Designing a nanobody against a cyanobacterial DUF1257 protein

The target is a DUF1257 domain-containing protein from Cyanobacteriota, possibly just one domain of it. The site spans helices, strands and loops, mixing charged and hydrophobic side chains. Every structure and outcome here comes from computation, with nothing measured in an assay.

Target: MSHFSTLRTKVTDAAILTSALNDLGISVQTDADVRGYNGQQIRADIVAVLEGEYDLGWSQNADGSFDLIADLWGVAKRHNQTELINSINQKYAINKTLSEVKRTGLNNANVSLVLQ

Starting nanobody: QVQLVESGGGLVQAGDSLRLSCAASGRTLSRYTMAWFRQAPGKEREFVAAIKWSDGSTYYADSVRGRFTISKDNAKNTVNLRMNSLKSEDTAIYYCAAVWGTDPDYLSLPSVYQYWGQGTQVTVSS

Here is the predicted structure of the unmutated complex.
């Protein structure tokens, strides 16, 4: 029986998720194993390497969304998992909004891709 | 996890051509978009060009379109930037960068890139 849970998330951009984790001071690995109960591991696209013996992972679905993959009982031993996940989601949303503003050139964020 | 090493920088005269190369190691590039950025003294890092490894799609900043060409070499695991008709305004440190899993509309933003090289200096004298 796997102790890993899989939860659908609103994350759709791996690079913005990585930036959010970095901004929170969380170590990030890509295409790496998520640590779980009793040394169990599962591969994920993005791994937040946490203090302790448990990690958070995200893997992309065919539709572009990401699922969170983690042994959440294990994560909860050292972290408030709800607060941690909420902080990550909030920072992701902030960073995605900032990227959208810079892409559209609103206010002092004048960055545009070349038009054909 | 991915290491990027730039080469080919140097001192040239305005109007000259120069070719930069970026060697990648550590894993396959198949899901990556590779890019060149540059940073002149006292300025922020700016996007130059990008190429998506899987289908070869290319993206260029307006300031270099028509003068610079980004390309890839699958066998050598390298990305190249051919710079023609160089101007003094092209003087900068040029950085290779890599990203996966991002919206192409964000490719001009340095903050989305997951890996960076150390950079190579290009100096264009007038």
């Amino acid at each position: 029986m796997s102790h890993f849970s899989t939860l659908r998330t609103k994350v759709t951009d791996a690079a913005i998720l990585t930036s959010a984790l970095n901004d929170l001071g969380i170590s990030v690995q890509t295409d790496a194993d998520v640590r779980g109960y009793n040394g169990q591991q599962i591969r994920a696209d993005i791994v937040a390497v946490l203090e302790g013996e448990y990690d958070l992972g995200w893997s992309q679905n065919a539709d572009g969304s990401f699922d969170l993959i983690a042994d959440l009982w294990g994560v909860a031993k050292r972290h408030n998992q709800t607060e941690l996940i909420n902080s990550i989601n909030q920072k992701y949303a902030i960073n995605k909004t900032l990227s959208e503003v810079k892409r559209t050139g609103l206010n002092n964020a004048n960055v545009s891709l070349v038009l054909q | 996890q991915v290491q990027l090493v730039e080469s080919g920088g140097g001192l040239v005269q305005a109007g000259d051509s120069l070719r930069l190369s970026c060697a990648a190691s550590g894993r396959t590039l198949s899901r990556y978009t590779m890019a060149w950025f540059r940073q002149a003294p006292g300025k922020e890092r700016e996007f130059v060009a990008a190429i998506k490894w899987s289908d070869g799609s290319t993206y260029y900043a307006d300031s270099v379109r028509g003068r610079f060409t980004i390309s890839k070499d699958n066998a050598k695991n390298t990305v190249n930037l051919r710079m023609n008709s160089l101007k003094s305004e092209d003087t900068a440190i040029y950085y290779c960068a890599a990203v996966w899993g991002t919206d192409p509309d964000y490719l001009s933003l340095p903050s989305v890139y997951q890996y960076w090289g150390q950079g190579t200096q290009v100096t264009v004298s007038s």

Numbering runs sequentially along each chain, without an antibody scheme. Substitutions are always in the binder, and each trial is compared with the baseline, the best design so far. Initially, the binder's CDR1 loop meets target T30, D31 and D45, while CDR3 stretches from that patch, past D13 and A14, to the helix carrying S99 and R103.

Problem: Should I prioritize Y32F + V99D when choosing which binders to make?

Solution: No, predicted binding falls sharply, and the complex cannot be placed reliably. Binder Y32 in CDR1 and V99 in CDR3 only graze target T30 and A15. Losing a hydroxyl or putting a charge beside alanine could be costly, but such light contacts explain little.

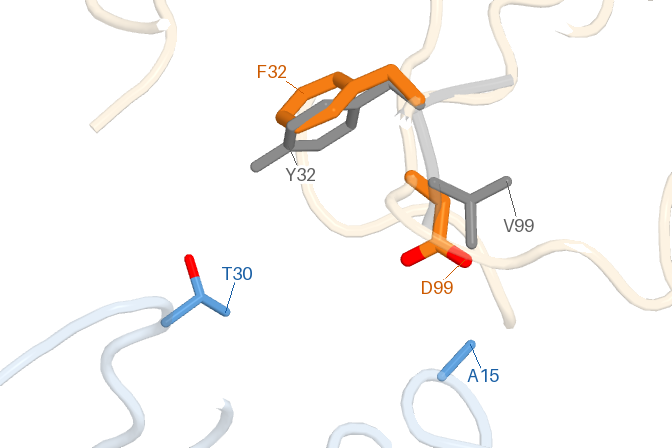
Y32F + V99D laid onto the baseline pose near target A15 and T30, with old side chains gray, new ones orange and target residues blue. These views use one predicted model apiece and draw its polar contacts as dashes; the text follows the consensus of the predictions, so the two can differ.

Problem: Is the interaction likely to be reinforced by V99I + Y106L + L109K + Y115F?

Solution: No, it is predicted to be badly undermined, with no dependable pose. Among these CDR3 residues, Y106 lies against target D13, I16, S99, E100 and R103 and hydrogen-bonds to E100, a bond leucine cannot make. L109K puts a positive charge beside target K102. Both are plausible culprits, though neither is isolated.

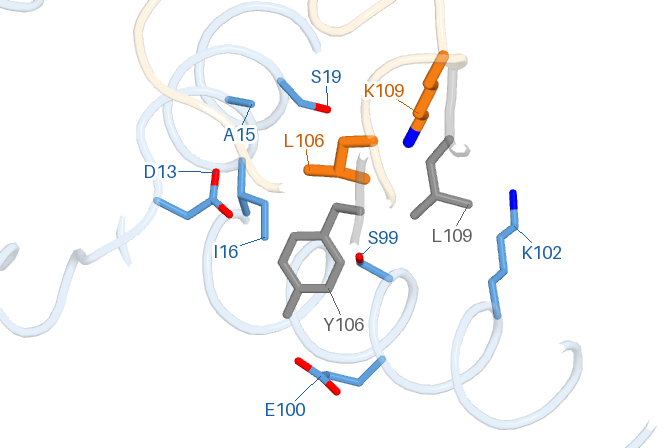
Y106L and L109K with target D13, I16, S99, E100 and K102.

Problem: What is the verdict on W100H + Y106R?

Solution: Strongly detrimental in the prediction, which finds no trustworthy arrangement. Binder W100, in CDR3, rests against target A14, D45, I46 and F66. Histidine offers less surface there, while arginine replaces a well-connected ring and brings its charge near target R103. Their shares of the loss are unknown.

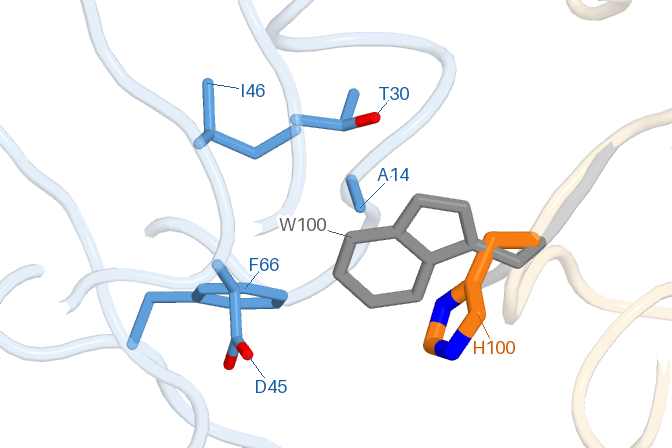
W100H laid onto the baseline pose, with target A14, D45, I46 and F66.

Problem: Is the S108P variant worth pursuing?

Solution: Yes, it is predicted to bind better. The CDR3 serine merely brushes target V111, whereas proline settles against target L106 and L113. Its nonpolar ring suits those leucines and may also stiffen the loop. S108P joins the baseline.

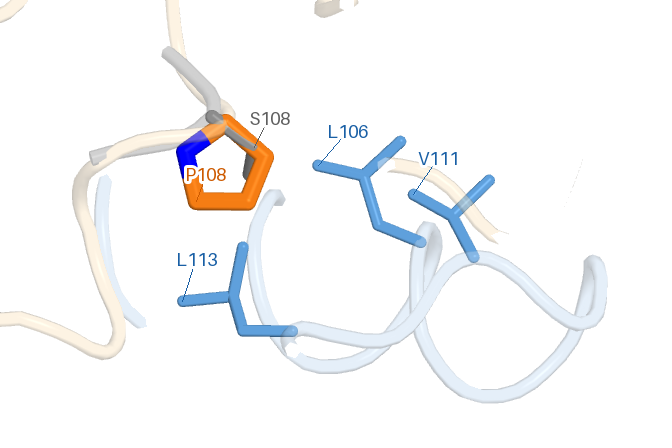
S108P with target L106, V111 and L113.

Problem: Can Y32P + S57D + W100H + L109Y out-bind the baseline in the model?

Solution: No, it falls far short in the model, and its placement is uncertain. Binder Y32 and CDR2's S57 have little target contact, but proline could distort CDR1. W100 shrinks, and a larger ring replaces L109 against target S99, K102 and L106. No single cause stands out.

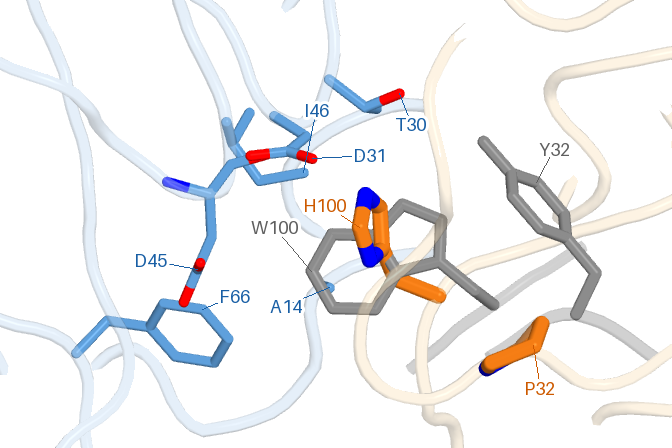
W100H and Y32P with target A14, T30, D45, I46 and F66.

Problem: Does D105P + L107Y weaken predicted binding?

Solution: Yes, predicted binding drops steeply, leaving no credible pose. Binder D105 sits against target R103, a natural partner for an acid, while L107 skims target L113. Proline removes that charge and constrains CDR3, and tyrosine adds bulk, so either could be responsible.

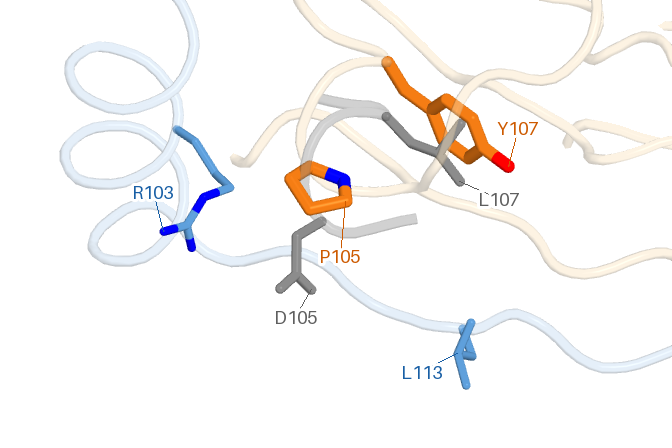
D105P + L107Y with target R103 and L113.

Problem: Should I prioritize W100Y + G101M + S111F + V112I?

Solution: Yes, predicted binding rises. Binder M101 keeps glycine's backbone hydrogen bond to target A14 and adds a flexible, nonpolar side chain against D45, Q60 and F66. Y100 lies against target T30 and D45, F111 meets S19, N95 and L98, and I112 leans on A15. In CDR1, Y32 and R27 gain hydrogen bonds to target T30 and D31, although R27 also nears the like-charged R43. Fuller packing may explain the gain, and all four CDR3 substitutions carry forward.

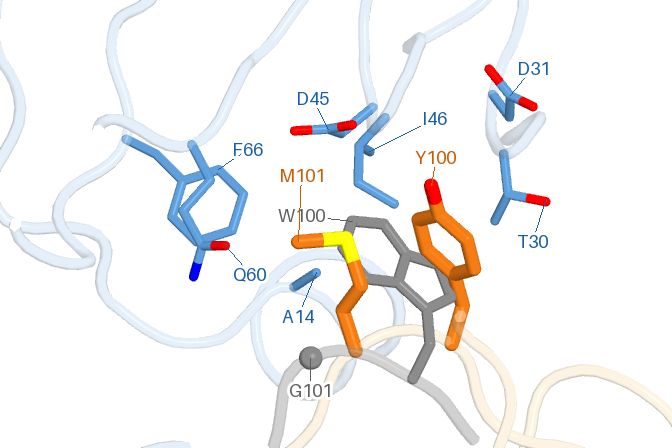
W100Y and G101M with target A14, T30, D45, Q60 and F66.

Problem: Is the interaction likely to be reinforced by R27N + Y106E?

Solution: No, the model has it severely undermined and cannot settle on a pose. Binder R27 hydrogen-bonds to the backbone of target T30 and D31 and forms a salt bridge with D31, which neutral asparagine cannot reproduce. Y106E puts an acid between target D13 and E100, where repulsion is plausible.

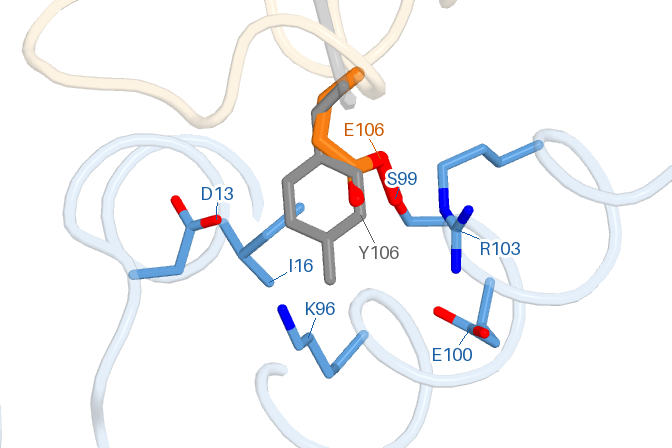
Y106E with target D13, I16, S99, E100 and R103.

Problem: What is the verdict on R31N + Y100M?

Solution: Strongly detrimental to predicted binding. Binder R31 in CDR1 loses its salt bridge to target D45, and asparagine only grazes D31. M100 touches target A14 and T30 but leaves D45. Binder R27's salt bridge and the backbone hydrogen bonds from Q1 and M101 also disappear, suggesting that the whole patch loosens.

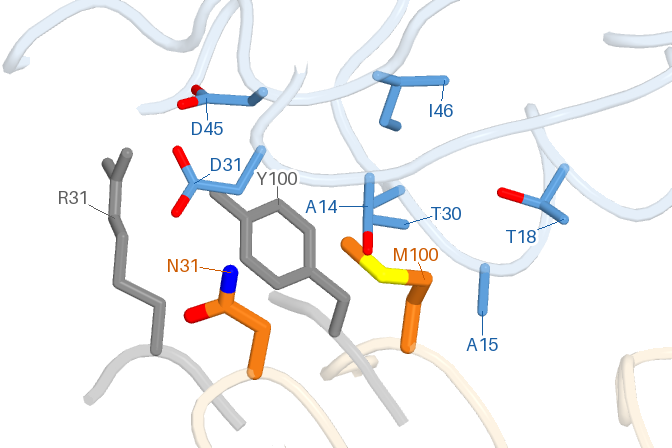
R31N + Y100M with target A14, T30, D31 and D45.

Problem: Is the Y100W + F111S variant worth pursuing?

Solution: Yes, it is expected to bind better. Both positions regain their starting residues, now alongside M101 and I112. Binder W100 covers target T30, D31 and I46 and hydrogen-bonds to the backbone of A15 and D45. S111 trades phenylalanine's packing for a hydrogen bond to target K102. These gains apparently outweigh the loss of R27's salt bridge and some contacts from framework residue Q1. The pair enters the baseline.

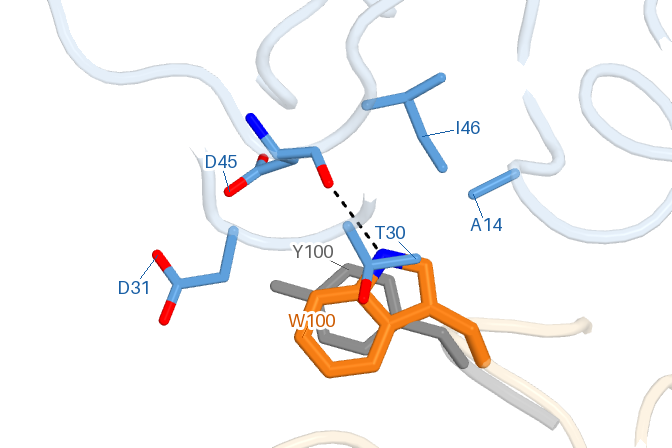
Y100W with target T30, D31, D45 and I46.

Problem: Can W100H + M101G out-bind the baseline in the model?

Solution: No, its predicted binding falls short. Binder H100 keeps target T30 and the backbone bond to A15 but loses D31, I46 and D45. G101 still makes backbone bonds, yet has no side chain to reach target D45, Q60 and F66. A new salt bridge from binder R31 to target D31 apparently cannot compensate.

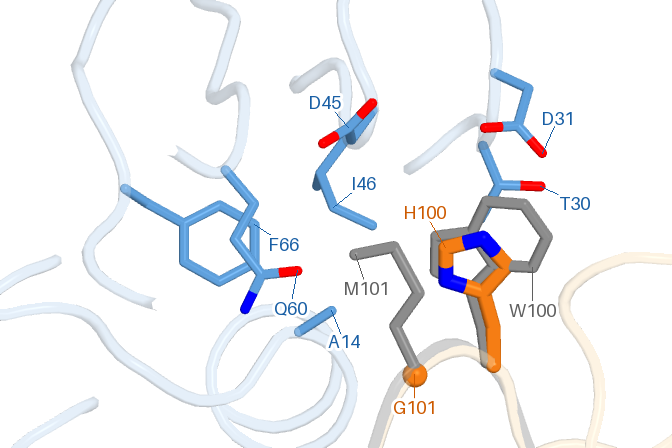
W100H + M101G with target T30, D45, I46, Q60 and F66.

Problem: Does R27Q + R31G + P108A + L109A weaken predicted binding?

Solution: Yes, heavily, and no convincing pose is predicted. CDR1 loses its arginines beside target D31 and D45. In CDR3, P108 by now only brushes target L106, but alanine shortens L109's reach toward S99, K102 and R103. Both ends of the interface probably suffer.

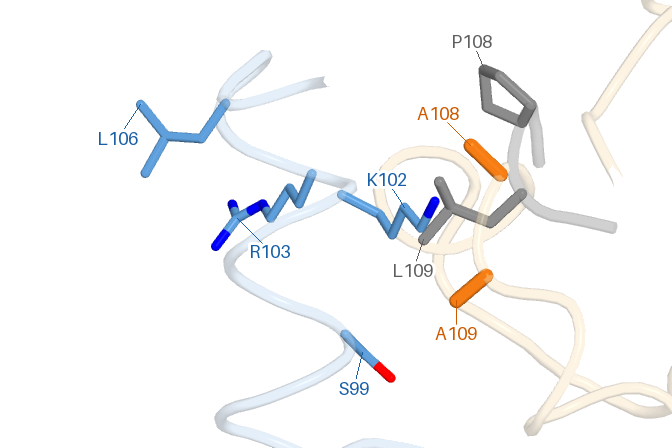
P108A and L109A with target S99, K102, R103 and L106.

Problem: Should I prioritize L109F?

Solution: No, predicted binding falls a long way. Binder L109 nestles against target S99, K102 and R103. Phenylalanine keeps the last two but exchanges S99 for target L106, while binder Y106 picks up target K96. The rigid ring may fit this helix poorly, though the contacts hardly explain so large a loss.

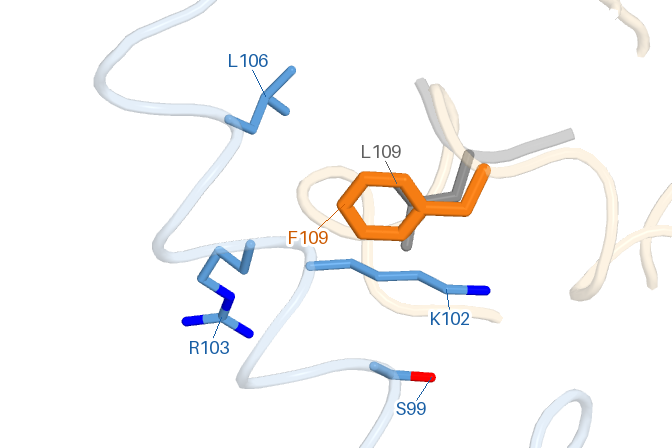
L109F with target S99, K102, R103 and L106.

Problem: Is the interaction likely to be reinforced by W100L + M101H + D103H + L109W?

Solution: No, it is predicted to be greatly undermined, with the pose left in doubt. The binder gives up the ring beside target I46, the methionine against F66 and the acid at a position backbone-bonded to D13. A bulky ring at 109 echoes L109F, but blame cannot be apportioned.

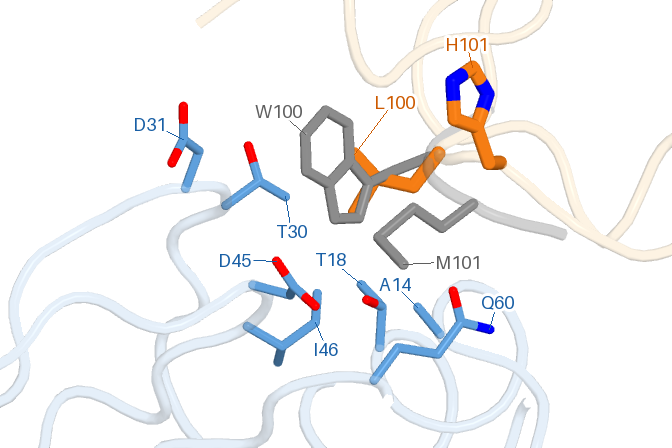
W100L and M101H laid onto the baseline pose, with target A14, D45, I46 and Q60.

Problem: What is the verdict on Q114L?

Solution: Neutral, with predicted binding about the same. This CDR3 position swaps target T18 for V28, a reasonable neighbor for leucine. Binder F47, Y59 and D62 also gain contacts near the target's C-terminus, without evident benefit. The baseline keeps Q114.

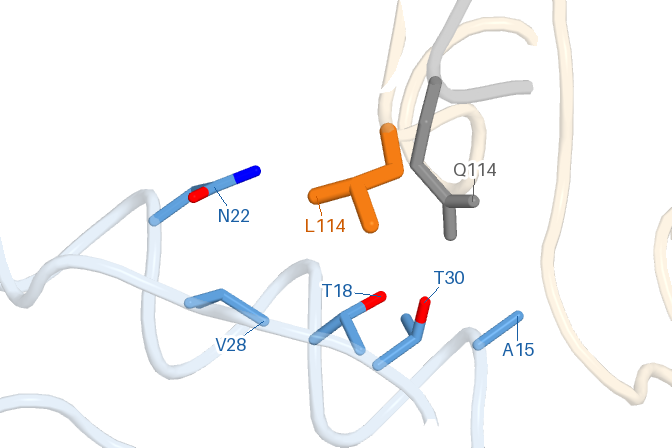
Q114L with target T18 and V28.

Problem: Is the R27H + M101Y + D103H + L109Q variant worth pursuing?

Solution: No, it is predicted to bind far worse. Binder Q109 gains hydrogen bonds to target S99, but H27 and H103 keep only faint contact with T30 and D13. Y101 has no consistent partner, and W100 loses target D31 and its bond to D45. Those losses probably dominate.

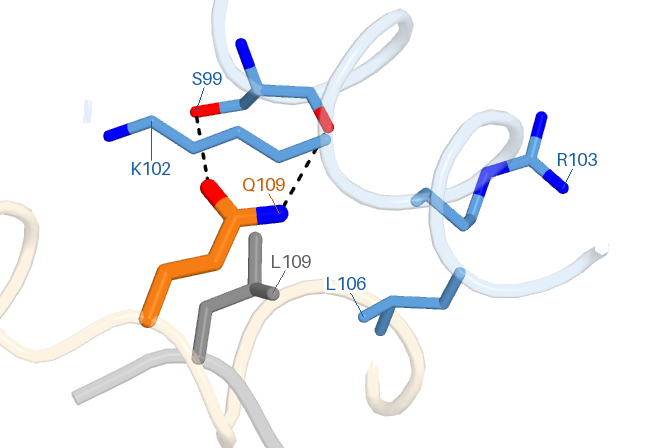
L109Q with target S99, K102 and R103.

Problem: Can W100H out-bind the baseline in the model?

Solution: No, the predictions roughly tie, so W100 stays. Histidine loses target I46 and the bonds to A15 and D45, but keeps T30 and hydrogen-bonds to D31. Binder R31 adds a salt bridge to target D31, and M101 a backbone bond to A15. Since W100H + M101G does worse, this comparison isolates methionine's value, at least beside histidine.

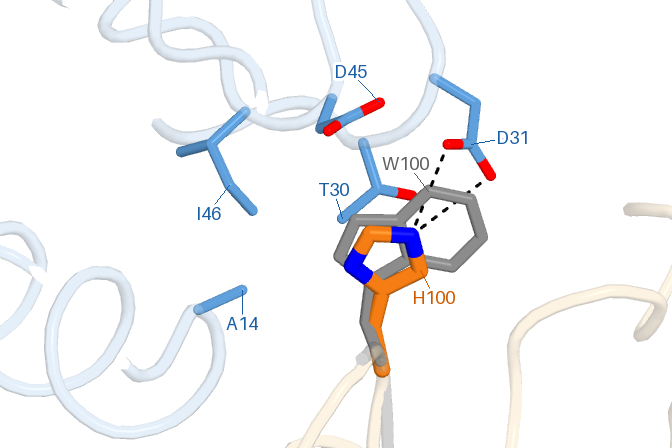
W100H with target T30, D31, D45 and I46.

The best design overall is the baseline reached with Y100W + F111S. It differs from the start by G101M + S108P + V112I and is predicted to bind far better, with a confidently modelled interface.

Final nanobody: QVQLVESGGGLVQAGDSLRLSCAASGRTLSRYTMAWFRQAPGKEREFVAAIKWSDGSTYYADSVRGRFTISKDNAKNTVNLRMNSLKSEDTAIYYCAAVWMTDPDYLPLPSIYQYWGQGTQVTVSS

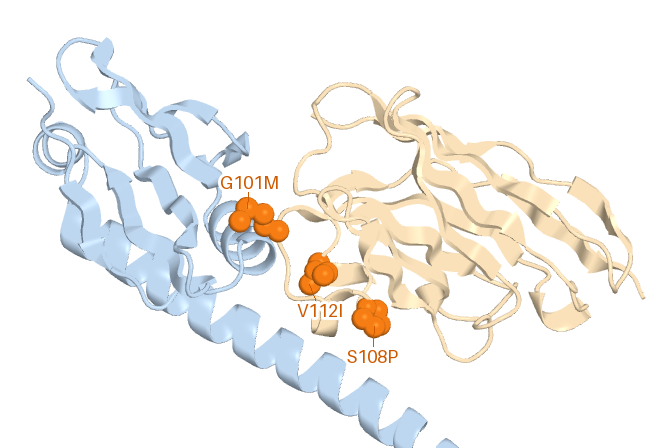
The final complex, with the target pale blue, the binder pale orange and side chains that differ from the start as orange spheres.

So what does this target want? The predictions favor a CDR3 that bonds to the backbone at target A14 and A15, with methionine at binder 101 reaching Q60 and F66. Binder 100 suits a ring capable of hydrogen bonding: tryptophan, or about equally histidine when M101 is present. Along the target helix, they favor leucine at binder 109 and proline at 108, while 114 accepts glutamine or leucine.

Evidence from combined substitutions also supports keeping binder R27 and R31 near target D31 and D45, D103 beside D13, D105 beside R103, and Y106 bonded to E100. I112 and S111 belong to the best design, but neither is tested alone. The predictions most clearly discourage phenylalanine at 109 and glycine at 101, and every variant that replaces Y106 or a CDR1 arginine fares much worse.